# Substitutions in an antibody Fv against a DUF4279 protein

The target is a DUF4279 domain-containing protein from Pseudomonadota: MTAIKRLMQLDFQLLGTTTPPKEISTATGISPDVELEQGERNRELNLPRQNVWSIKSKVKSEVLAEHWEDLERSLKPSIVAIKDAAQTGRAVFTVVVTGEGRIPSIQIPSGMSMFAGLVNAVIDIDHLQY

The starting Fv (chains numbered sequentially and prefixed H: for heavy and L: for light, with target residues unprefixed): VH: QVQLQESGPGLVKPSETLSLTCTVSGFSVRRFLVHWVRQAPGKGLEWLGVISLRKPTYYNTPFTSRLTISVDTSKNQFSLKLSSVTAADTAVYYCARFGGQALDHWGQGTLVTVSS VL: EIVLTQSPDFQSVTPKEKVTITCRASQSIKEYLHWYQQKPDQSPKLLIKHATESISGIPSRFSGSGSGTDFTLTINSLEAEDAATYYCQQQFDLLLTFGQGTKLEIK

Predicted starting complex, target first:
């Protein structure tokens, strides 16, 4: 058996916004992967527990920069609308790295860092080890 | 039925403040960004700035000290003020909606002449 | 500031001809480039977004190509109503800029 392959995913989320997720989609012109108001899936359990708007990179790569380039195509043209929505909640980039063995080096592209700073986004790195 | 309509005075004296209103219909100012663009007679398009509901306003660099863009949600209107005008500010002024990630709808424009 | 330089500034054209207009960016703007048409005494009208994406209601004779720094607007089989000034505009940077314009007139 070869070594277990690393998997990488990058998501961008606007969480707990007072701006409704459908209005975020309209203002940004982006069709998100998740567009849910608080309680929309289950009112009795209040699920989701907050408004959620998110997009996920569609590329398969171990290089974070390639995931960022994929999301950048949607996010960068609409940064003003994203910043506006983010002010009513939280902006989060989530980098998920799954694999066995050594913890990989994660190089954050300067464009991603700049965008995160401009929209006041947290960059959350989640290592899922076997 | 998305429409934008600019309005304001046709003539403004040098050193005074130019004030314009953009009245929109067919969409809510809560849901779309609006940009301001101007065009001096016989010249090209010049971007002035952008505003949204929460007023994250960005101005083109030459205008940062003179330009104010604002929004009135109760009237579905955007406003522009440009202080200390000179003849170089003579132009047709447009408001334009940011939709589908481009300036997809424009007003008809309003000419403002700066003359003593 | 990202400078967009169009070529030519002016072109006298004949109906039915294929017309190309170029836009060069001072740095890579990837695909974040739009084209607008402005007829005399009218407001600009969006023709092409993101370098190549067609817009509903725009005649199919208009097409865009390019990425990075070099972009082209093509009008296949020009019509008299296409006499206008054409502008490129970048959406790569927070501060938007326009090209200086290309004026097409009918011979």
């Amino acid at each position: 058996m070869t070594a277990i392959k690393r998997l990488m995913q990058l998501d961008f989320q606007l969480l707990g916004t007072t701006t409704p997720p459908k209005e975020i989609s309209t203002a940004t012109g982006i069709s998100p992967d998740v567009e849910l108001e608080q309680g929309e899936r289950n009112r009795e359990l209040n699920l989701p527990r907050q408004n959620v708007w998110s997009i996920k990179s569609k590329v398969k790569s171990e290089v974070l920069a390639e995931h960022w380039e994929d999301l950048e195509r949607s996010l960068k043209p609409s940064i003003v609308a994203i910043k506006d929505a983010a002010q009513t909640g939280r902006a989060v980039f989530t980098v998920v790295v799954t694999g066995e063995g050594r913890i990989p080096s994660i190089q954050i592209p300067s464009g991603m860092s700049m965008f995160a700073g401009l929209v006041n986004a947290v960059i959350d790195i989640d290592h899922l080890q076997y | 039925q998305v429409q934008l309509q600019e309005s304001g005075p046709g003539l403004v004296k040098p050193s005074e403040t130019l004030s314009l209103t953009c009245t929109v219909s067919g969409f809510s100012v809560r849901r779309f960004l609006v940009h301001w663009v101007r065009q001096a007679p016989g010249k090209g398009l010049e971007w002035l700035g952008v505003i949204s509901l929460r007023k994250p306003t960005y101005y083109n660099t030459p205008f940062t000290s003179r330009l104010t863009i604002s929004v009135d949600t109760s009237k579905n209107q955007f406003s522009l003020k440009l202080s200390s005008v000179t003849a170089a500010d003579t132009a047709v002024y447009y408001c334009a909606r940011f939709g589908g990630q481009a300036l997809d709808h424009w007003g008809q424009g309003t000419l403002v002449t700066v003359s003593s | 500031e990202i400078v967009l330089t169009q070529s030519p500034d002016f072109q006298s054209v004949t109906p039915k001809e294929k017309v190309t207009i170029t836009c060069r960016a001072s740095q890579s703007i990837k695909e974040y480039l739009h084209w607008y048409q402005q007829k005399p005494d009218q407001s600009p009208k969006l023709l092409i977004k993101h370098a190549t994406e067609s817009i509903s209601g725009i005649p199919s004779r208009f097409s865009g190509s390019g990425s990075g720094t070099d972009f082209t607007l093509t009008i296949n089989s020009l019509e008299a109503e296409d006499a206008a000034t054409y502008y490129c505009q970048q959406q790569f940077d927070l501060l938007l800029t326009f090209g200086q314009g290309t004026k097409l007139e009918i011979k």

Every structure and outcome here comes from computational prediction, not from an assay.

## Round 1: H:Leu33Phe

H:Leu33, in CDR-H1, rests against Val80 and Ala81 on a target helix. Replacing it with phenylalanine is predicted to be strongly deleterious, so the starting design remains the template, the best design so far. The variant has no reliable binding pose, probably because the rigid ring is too bulky for the space leucine fills.

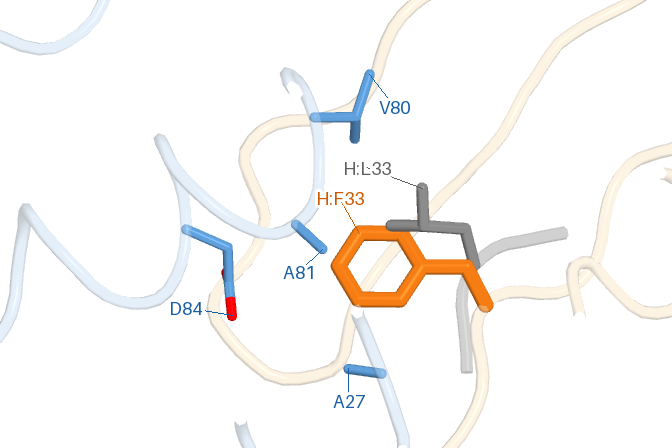
H:Leu33Phe, with the old side chain gray, the new one orange, and target residues Ala27, Val80, Ala81 and Asp84 blue. These views use one predicted model apiece and draw its polar contacts as dashes; only those that persist from model to model count as bonds in the text.

## Round 2: L:Ile29Val

This substitution shortens a CDR-L1 residue that makes no lasting contact with the target. It is predicted to be neutral, and the template stays. Valine makes no steady contact either, which likely explains the indifference.

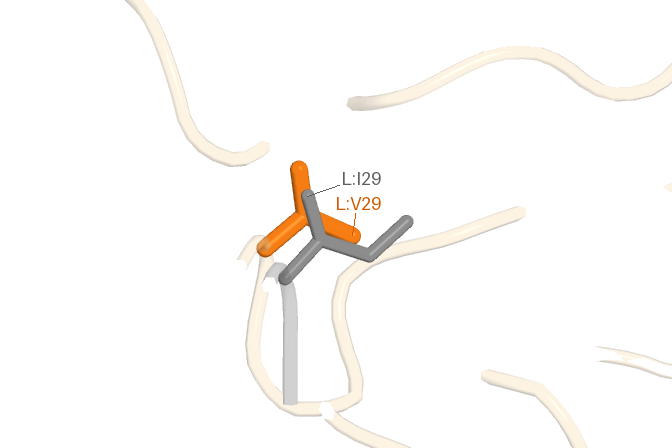
L:Ile29Val, with no target residue near enough to show.

## Round 3: H:Pro56Ile

Isoleucine replaces a CDR-H2 proline that has no consistent target partner. The variant ranks better and becomes the template. H:Ile56 only grazes Asp84, but the H:Leu53 backbone gains a hydrogen bond to that aspartate, while H:Tyr58 loses one to Lys83. Removing proline's constraint here may let the loop settle around Asp84.

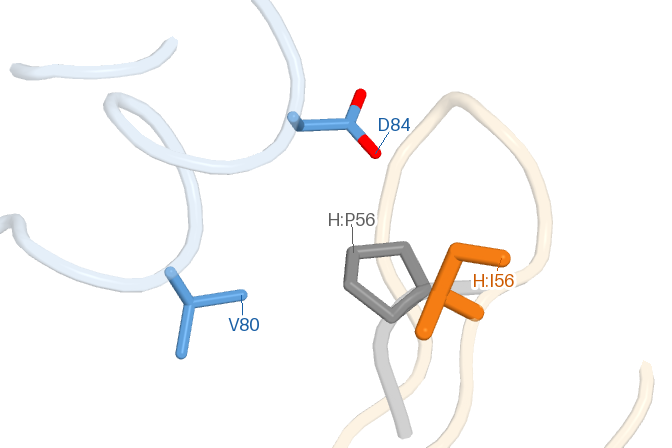
H:Pro56Ile beside target Val80 and Asp84.

## Round 4: H:Ser52Arg

H:Ser52, in CDR-H2, lies against Asp84 and hydrogen-bonds to it. With arginine here, the Fv is expected to be a much weaker binder, so serine stays. No dependable complex emerges. Although arginine complements aspartate in charge, its long side chain probably cannot fit at such close range.

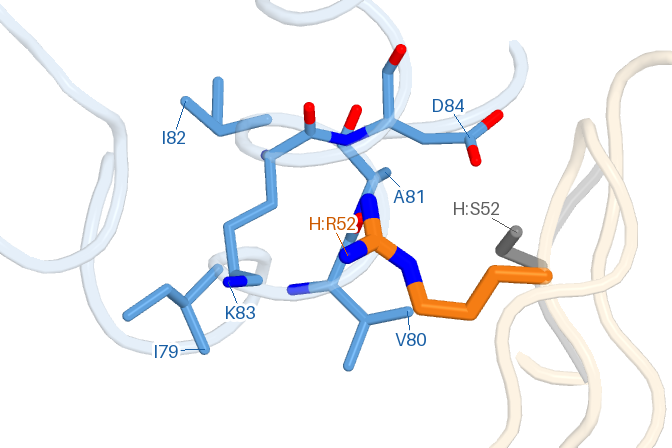
H:Ser52Arg laid onto the template's pose, with target residues Ile79 through Asp84.

## Round 5: H:Phe98Ile

In CDR-H3, H:Phe98 presses against the target loop residue Ser78. The isoleucine variant underperforms badly in silico and is dropped. It cannot be placed on the target with confidence, suggesting that a branched hydrophobic side chain is no substitute for the ring's reach and flat shape.

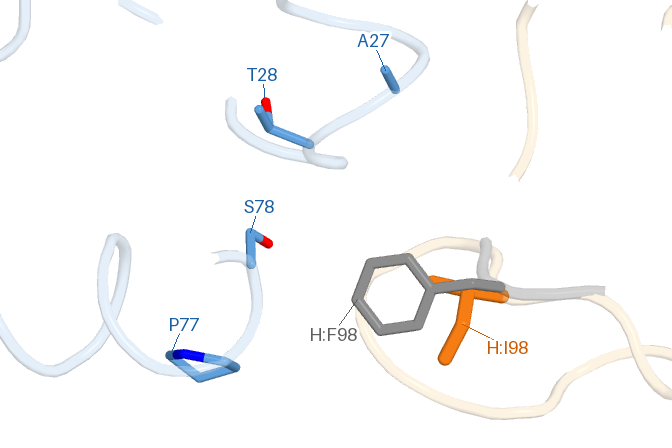
H:Phe98Ile with target Ala27, Thr28, Pro77 and Ser78.

## Round 6: L:Tyr32Phe

L:Tyr32, in CDR-L1, contacts Glu72, Arg73, Lys76 and Pro77, and hydrogen-bonds to the backbone of the first two. Removing its hydroxyl is predicted to be beneficial, and L:Phe32 joins the template.

The ring keeps all those neighbors without the hydrogen bonds, while H:Ser52 loses its packing against Asp84. Burying a hydroxyl means stripping away its water, and the bonds may not have repaid that cost.

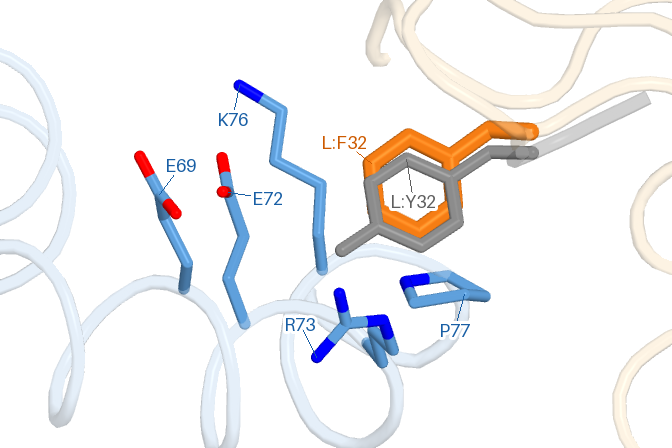
L:Tyr32Phe among target Glu69, Glu72, Arg73, Lys76 and Pro77.

## Round 7: H:Arg31Asn

H:Arg31, in CDR-H1, forms a salt bridge with Glu23. Uncharged asparagine ranks about the same, leaving the template unchanged. It only brushes Glu23, Thr26 and Ala27, and L:His50 loses contact with Pro77. The salt bridge apparently adds little, perhaps because water competes for both charges.

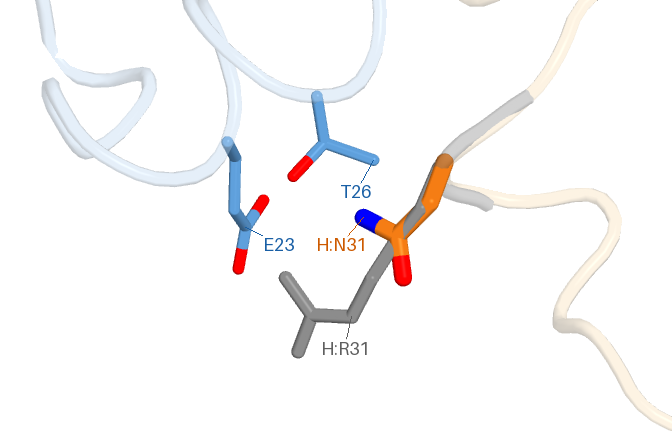
H:Arg31Asn near target Glu23 and Thr26.

## Round 8: H:Leu53Pro

H:Leu53, in CDR-H2, hydrogen-bonds to Asp84 through its backbone. The proline variant outperforms the template in silico and takes its place.

Proline has no amide hydrogen to donate and meets Asp84 only lightly. However, H:Leu33 regains packing against Ala81, as does H:Ser52 against Asp84, and H:Arg54 gains a hydrogen bond to Thr19. Proline plausibly holds the loop in a shape that serves its neighbors.

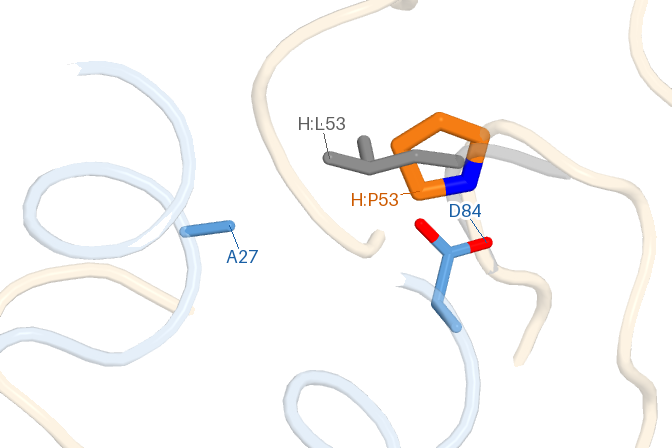
H:Leu53Pro with target Ala27 and Asp84.

## Round 9: H:Phe98Asn

Small, polar asparagine replaces the CDR-H3 ring that leans on Ser78. The substitution is predicted to be harmful, and phenylalanine is retained. H:Asn98 finds no stable partner, and packing is lost between H:Gln101 and Gly29 and between L:Gln91 and Pro77. Together with the isoleucine result, this suggests that the ring supports the surrounding interface.

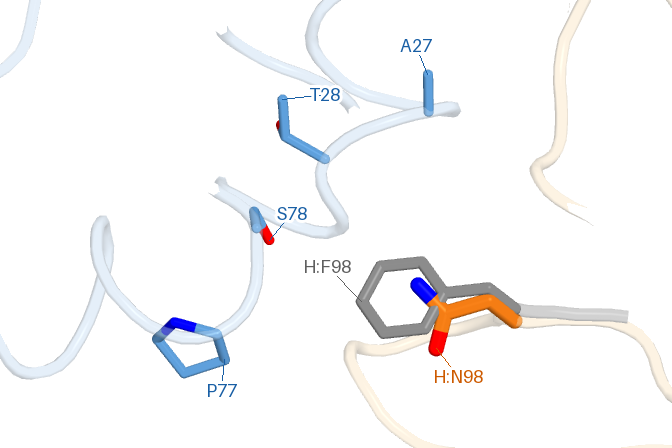
H:Phe98Asn with target Ala27, Thr28, Pro77 and Ser78.

## Round 10: H:Ile56Val

In the current template, H:Ile56 of CDR-H2 lies along Lys83, Asp84 and Gln87. Trimming it to valine is predicted to be harmless, but is not carried forward. Valine contacts Val80, Lys83 and Asp84, and L:Gln91 gains a hydrogen bond to the Pro77 backbone. Either branched side chain seems able to cover this helix face.

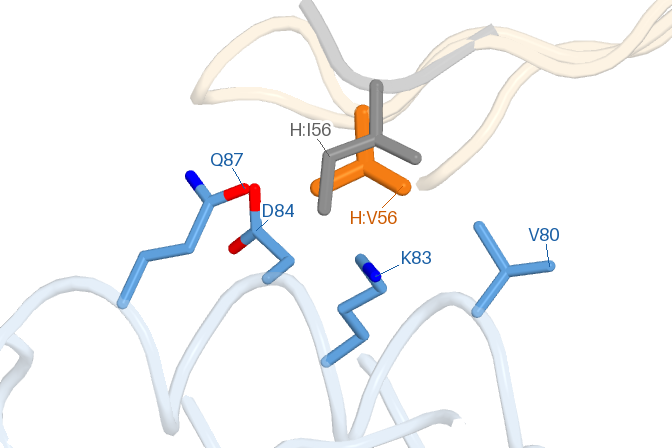
H:Ile56Val beside target Val80, Lys83, Asp84 and Gln87.

## Round 11: L:Leu94Tyr

L:Leu94, in CDR-L3, makes a hydrophobic contact with Leu118. Tyrosine performs about equally in silico, so leucine stays. The ring merely skims Ile79, Val80 and Leu118, suggesting that there is room for bulk but no snug pocket to reward it.

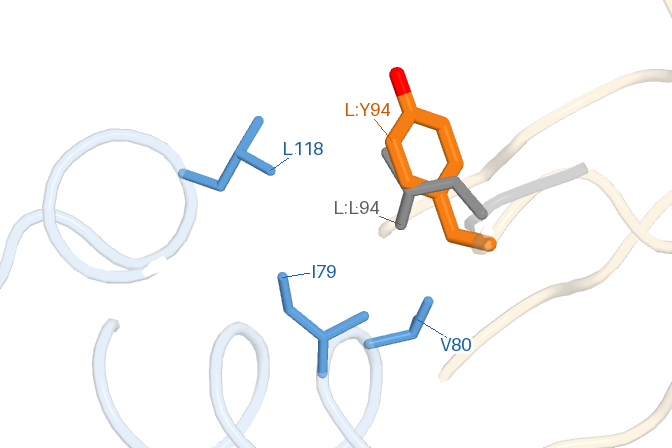
L:Leu94Tyr near target Ile79, Val80 and Leu118.

## Round 12: H:Phe32Trp

H:Phe32, in CDR-H1, sits against Thr26. Enlarging it to tryptophan is predicted to be neutral, and the template holds. Tryptophan also rests on Thr26, so the larger ring probably does the same job. Elsewhere, L:Gln91 gains a hydrogen bond to the Pro77 backbone, while H:Gln101 loses one to the Thr28 backbone.

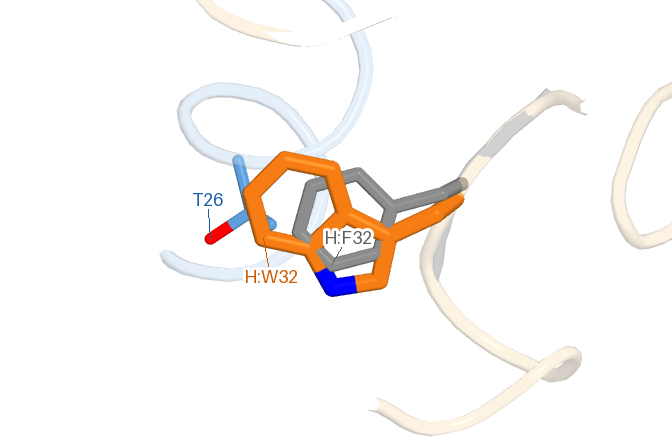
H:Phe32Trp beside target Thr26.

## Round 13: H:Ser52Asn

Asparagine replaces the CDR-H2 serine that touches and hydrogen-bonds to Asp84. The variant ranks far worse and is set aside. It yields no trustworthy pose, even though asparagine can donate hydrogen bonds. As with arginine, the likely problem is size, and even a modest increase appears too much.

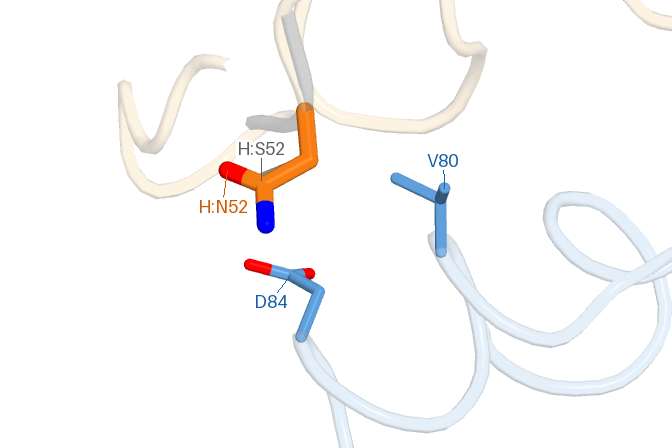
H:Ser52Asn with target Val80 and Asp84.

## Round 14: H:Tyr58Ile

H:Tyr58, in CDR-H2, covers Val80. The isoleucine variant is expected to bind about as well, and tyrosine is kept. Isoleucine makes only glancing contact with Val80, while L:Gln91 gains a hydrogen bond to the Pro77 backbone. This aromatic ring seems dispensable.

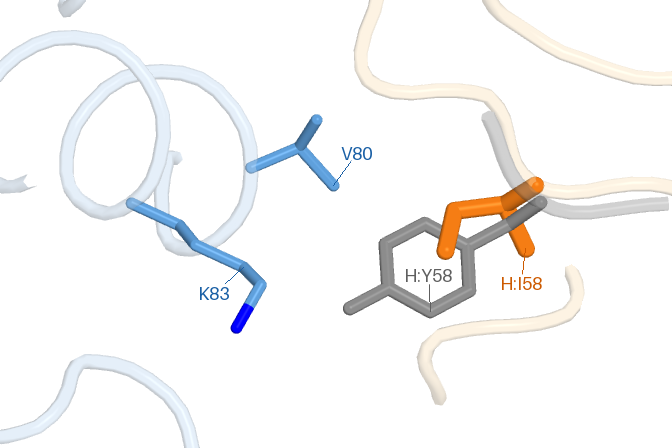
H:Tyr58Ile near target Val80 and Lys83.

## Round 15: H:Arg54Asp

H:Arg54, in CDR-H2, lies against Asp84 and Thr88 and hydrogen-bonds to Thr19. It also holds Asp84 through a salt bridge and a backbone hydrogen bond. Reversing its charge is predicted to be deleterious, so arginine remains.

H:Asp54 keeps the backbone bond and packing with Asp84, but loses the salt bridge and both threonines. It also brings a negative charge close to Asp84, and repulsion probably adds to the cost.

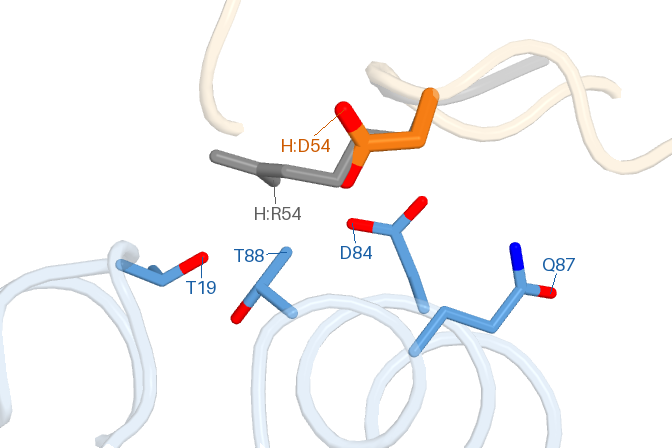
H:Arg54Asp among target Thr19, Asp84, Gln87 and Thr88.

## Round 16: H:Arg54His

Histidine replaces the same arginine, the partner of Thr19, Asp84 and Thr88. It ranks about level with the template and is not adopted.

H:His54 still lies against Asp84 and Thr88, hydrogen-bonds to Asp84, and makes backbone hydrogen bonds to Asp84 and Gln87. These appear to make up for the lost salt bridge and Thr19 bond, so a full positive charge may be unnecessary.

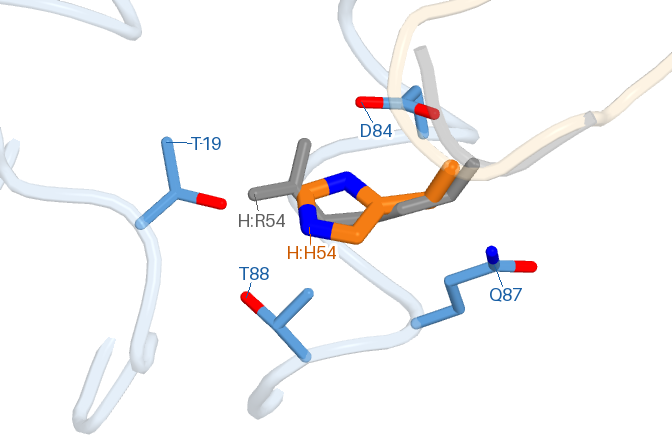
H:Arg54His among target Thr19, Asp84, Gln87 and Thr88.

## The design with H:Leu53Pro, H:Pro56Ile and L:Tyr32Phe

The best design is the template from round 8, which ranks far better than the start and has a confidently predicted interface: VH: QVQLQESGPGLVKPSETLSLTCTVSGFSVRRFLVHWVRQAPGKGLEWLGVISPRKITYYNTPFTSRLTISVDTSKNQFSLKLSSVTAADTAVYYCARFGGQALDHWGQGTLVTVSS VL: EIVLTQSPDFQSVTPKEKVTITCRASQSIKEFLHWYQQKPDQSPKLLIKHATESISGIPSRFSGSGSGTDFTLTINSLEAEDAATYYCQQQFDLLLTFGQGTKLEIK

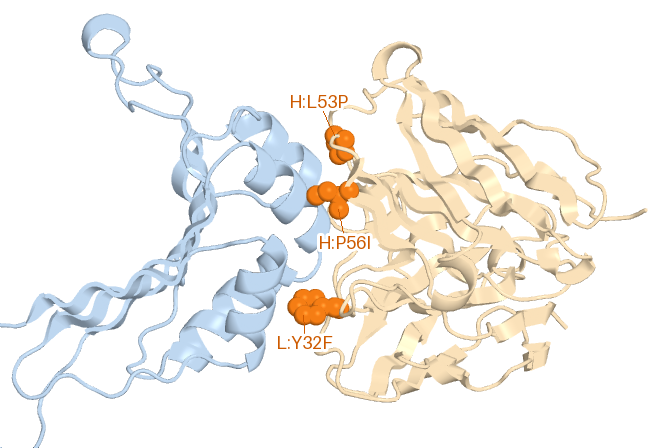
The whole final complex, with the target pale blue, the Fv pale orange, and side chains that differ from the start as orange spheres.

## What this target wants from a binder

The predictions favor a closely fitted CDR-H2 around Asp84. That means a small serine at H:52, proline at H:53, a hydrogen-bond donor such as arginine or histidine at H:54, and isoleucine or valine at H:56. Nearby, they favor leucine at H:33 against Val80 and Ala81, and an aromatic ring at H:98 against Ser78.

On the light chain, phenylalanine is preferred to tyrosine at L:32, over Glu72, Arg73, Lys76 and Pro77. The modelled interface also includes salt bridges from L:Lys30 to Glu72 and from L:Glu31 to Arg73, and hydrogen bonds from H:Gln101 to Thr28, Ser74 and Ser78, although no round tests their importance.

The substitutions tried at H:31, H:32, H:58, L:29 and L:94 make little computed difference. The predictions argue against extra bulk at H:33 or H:52, loss of the ring at H:98, proline at H:56, and a negative charge at H:54 facing Asp84.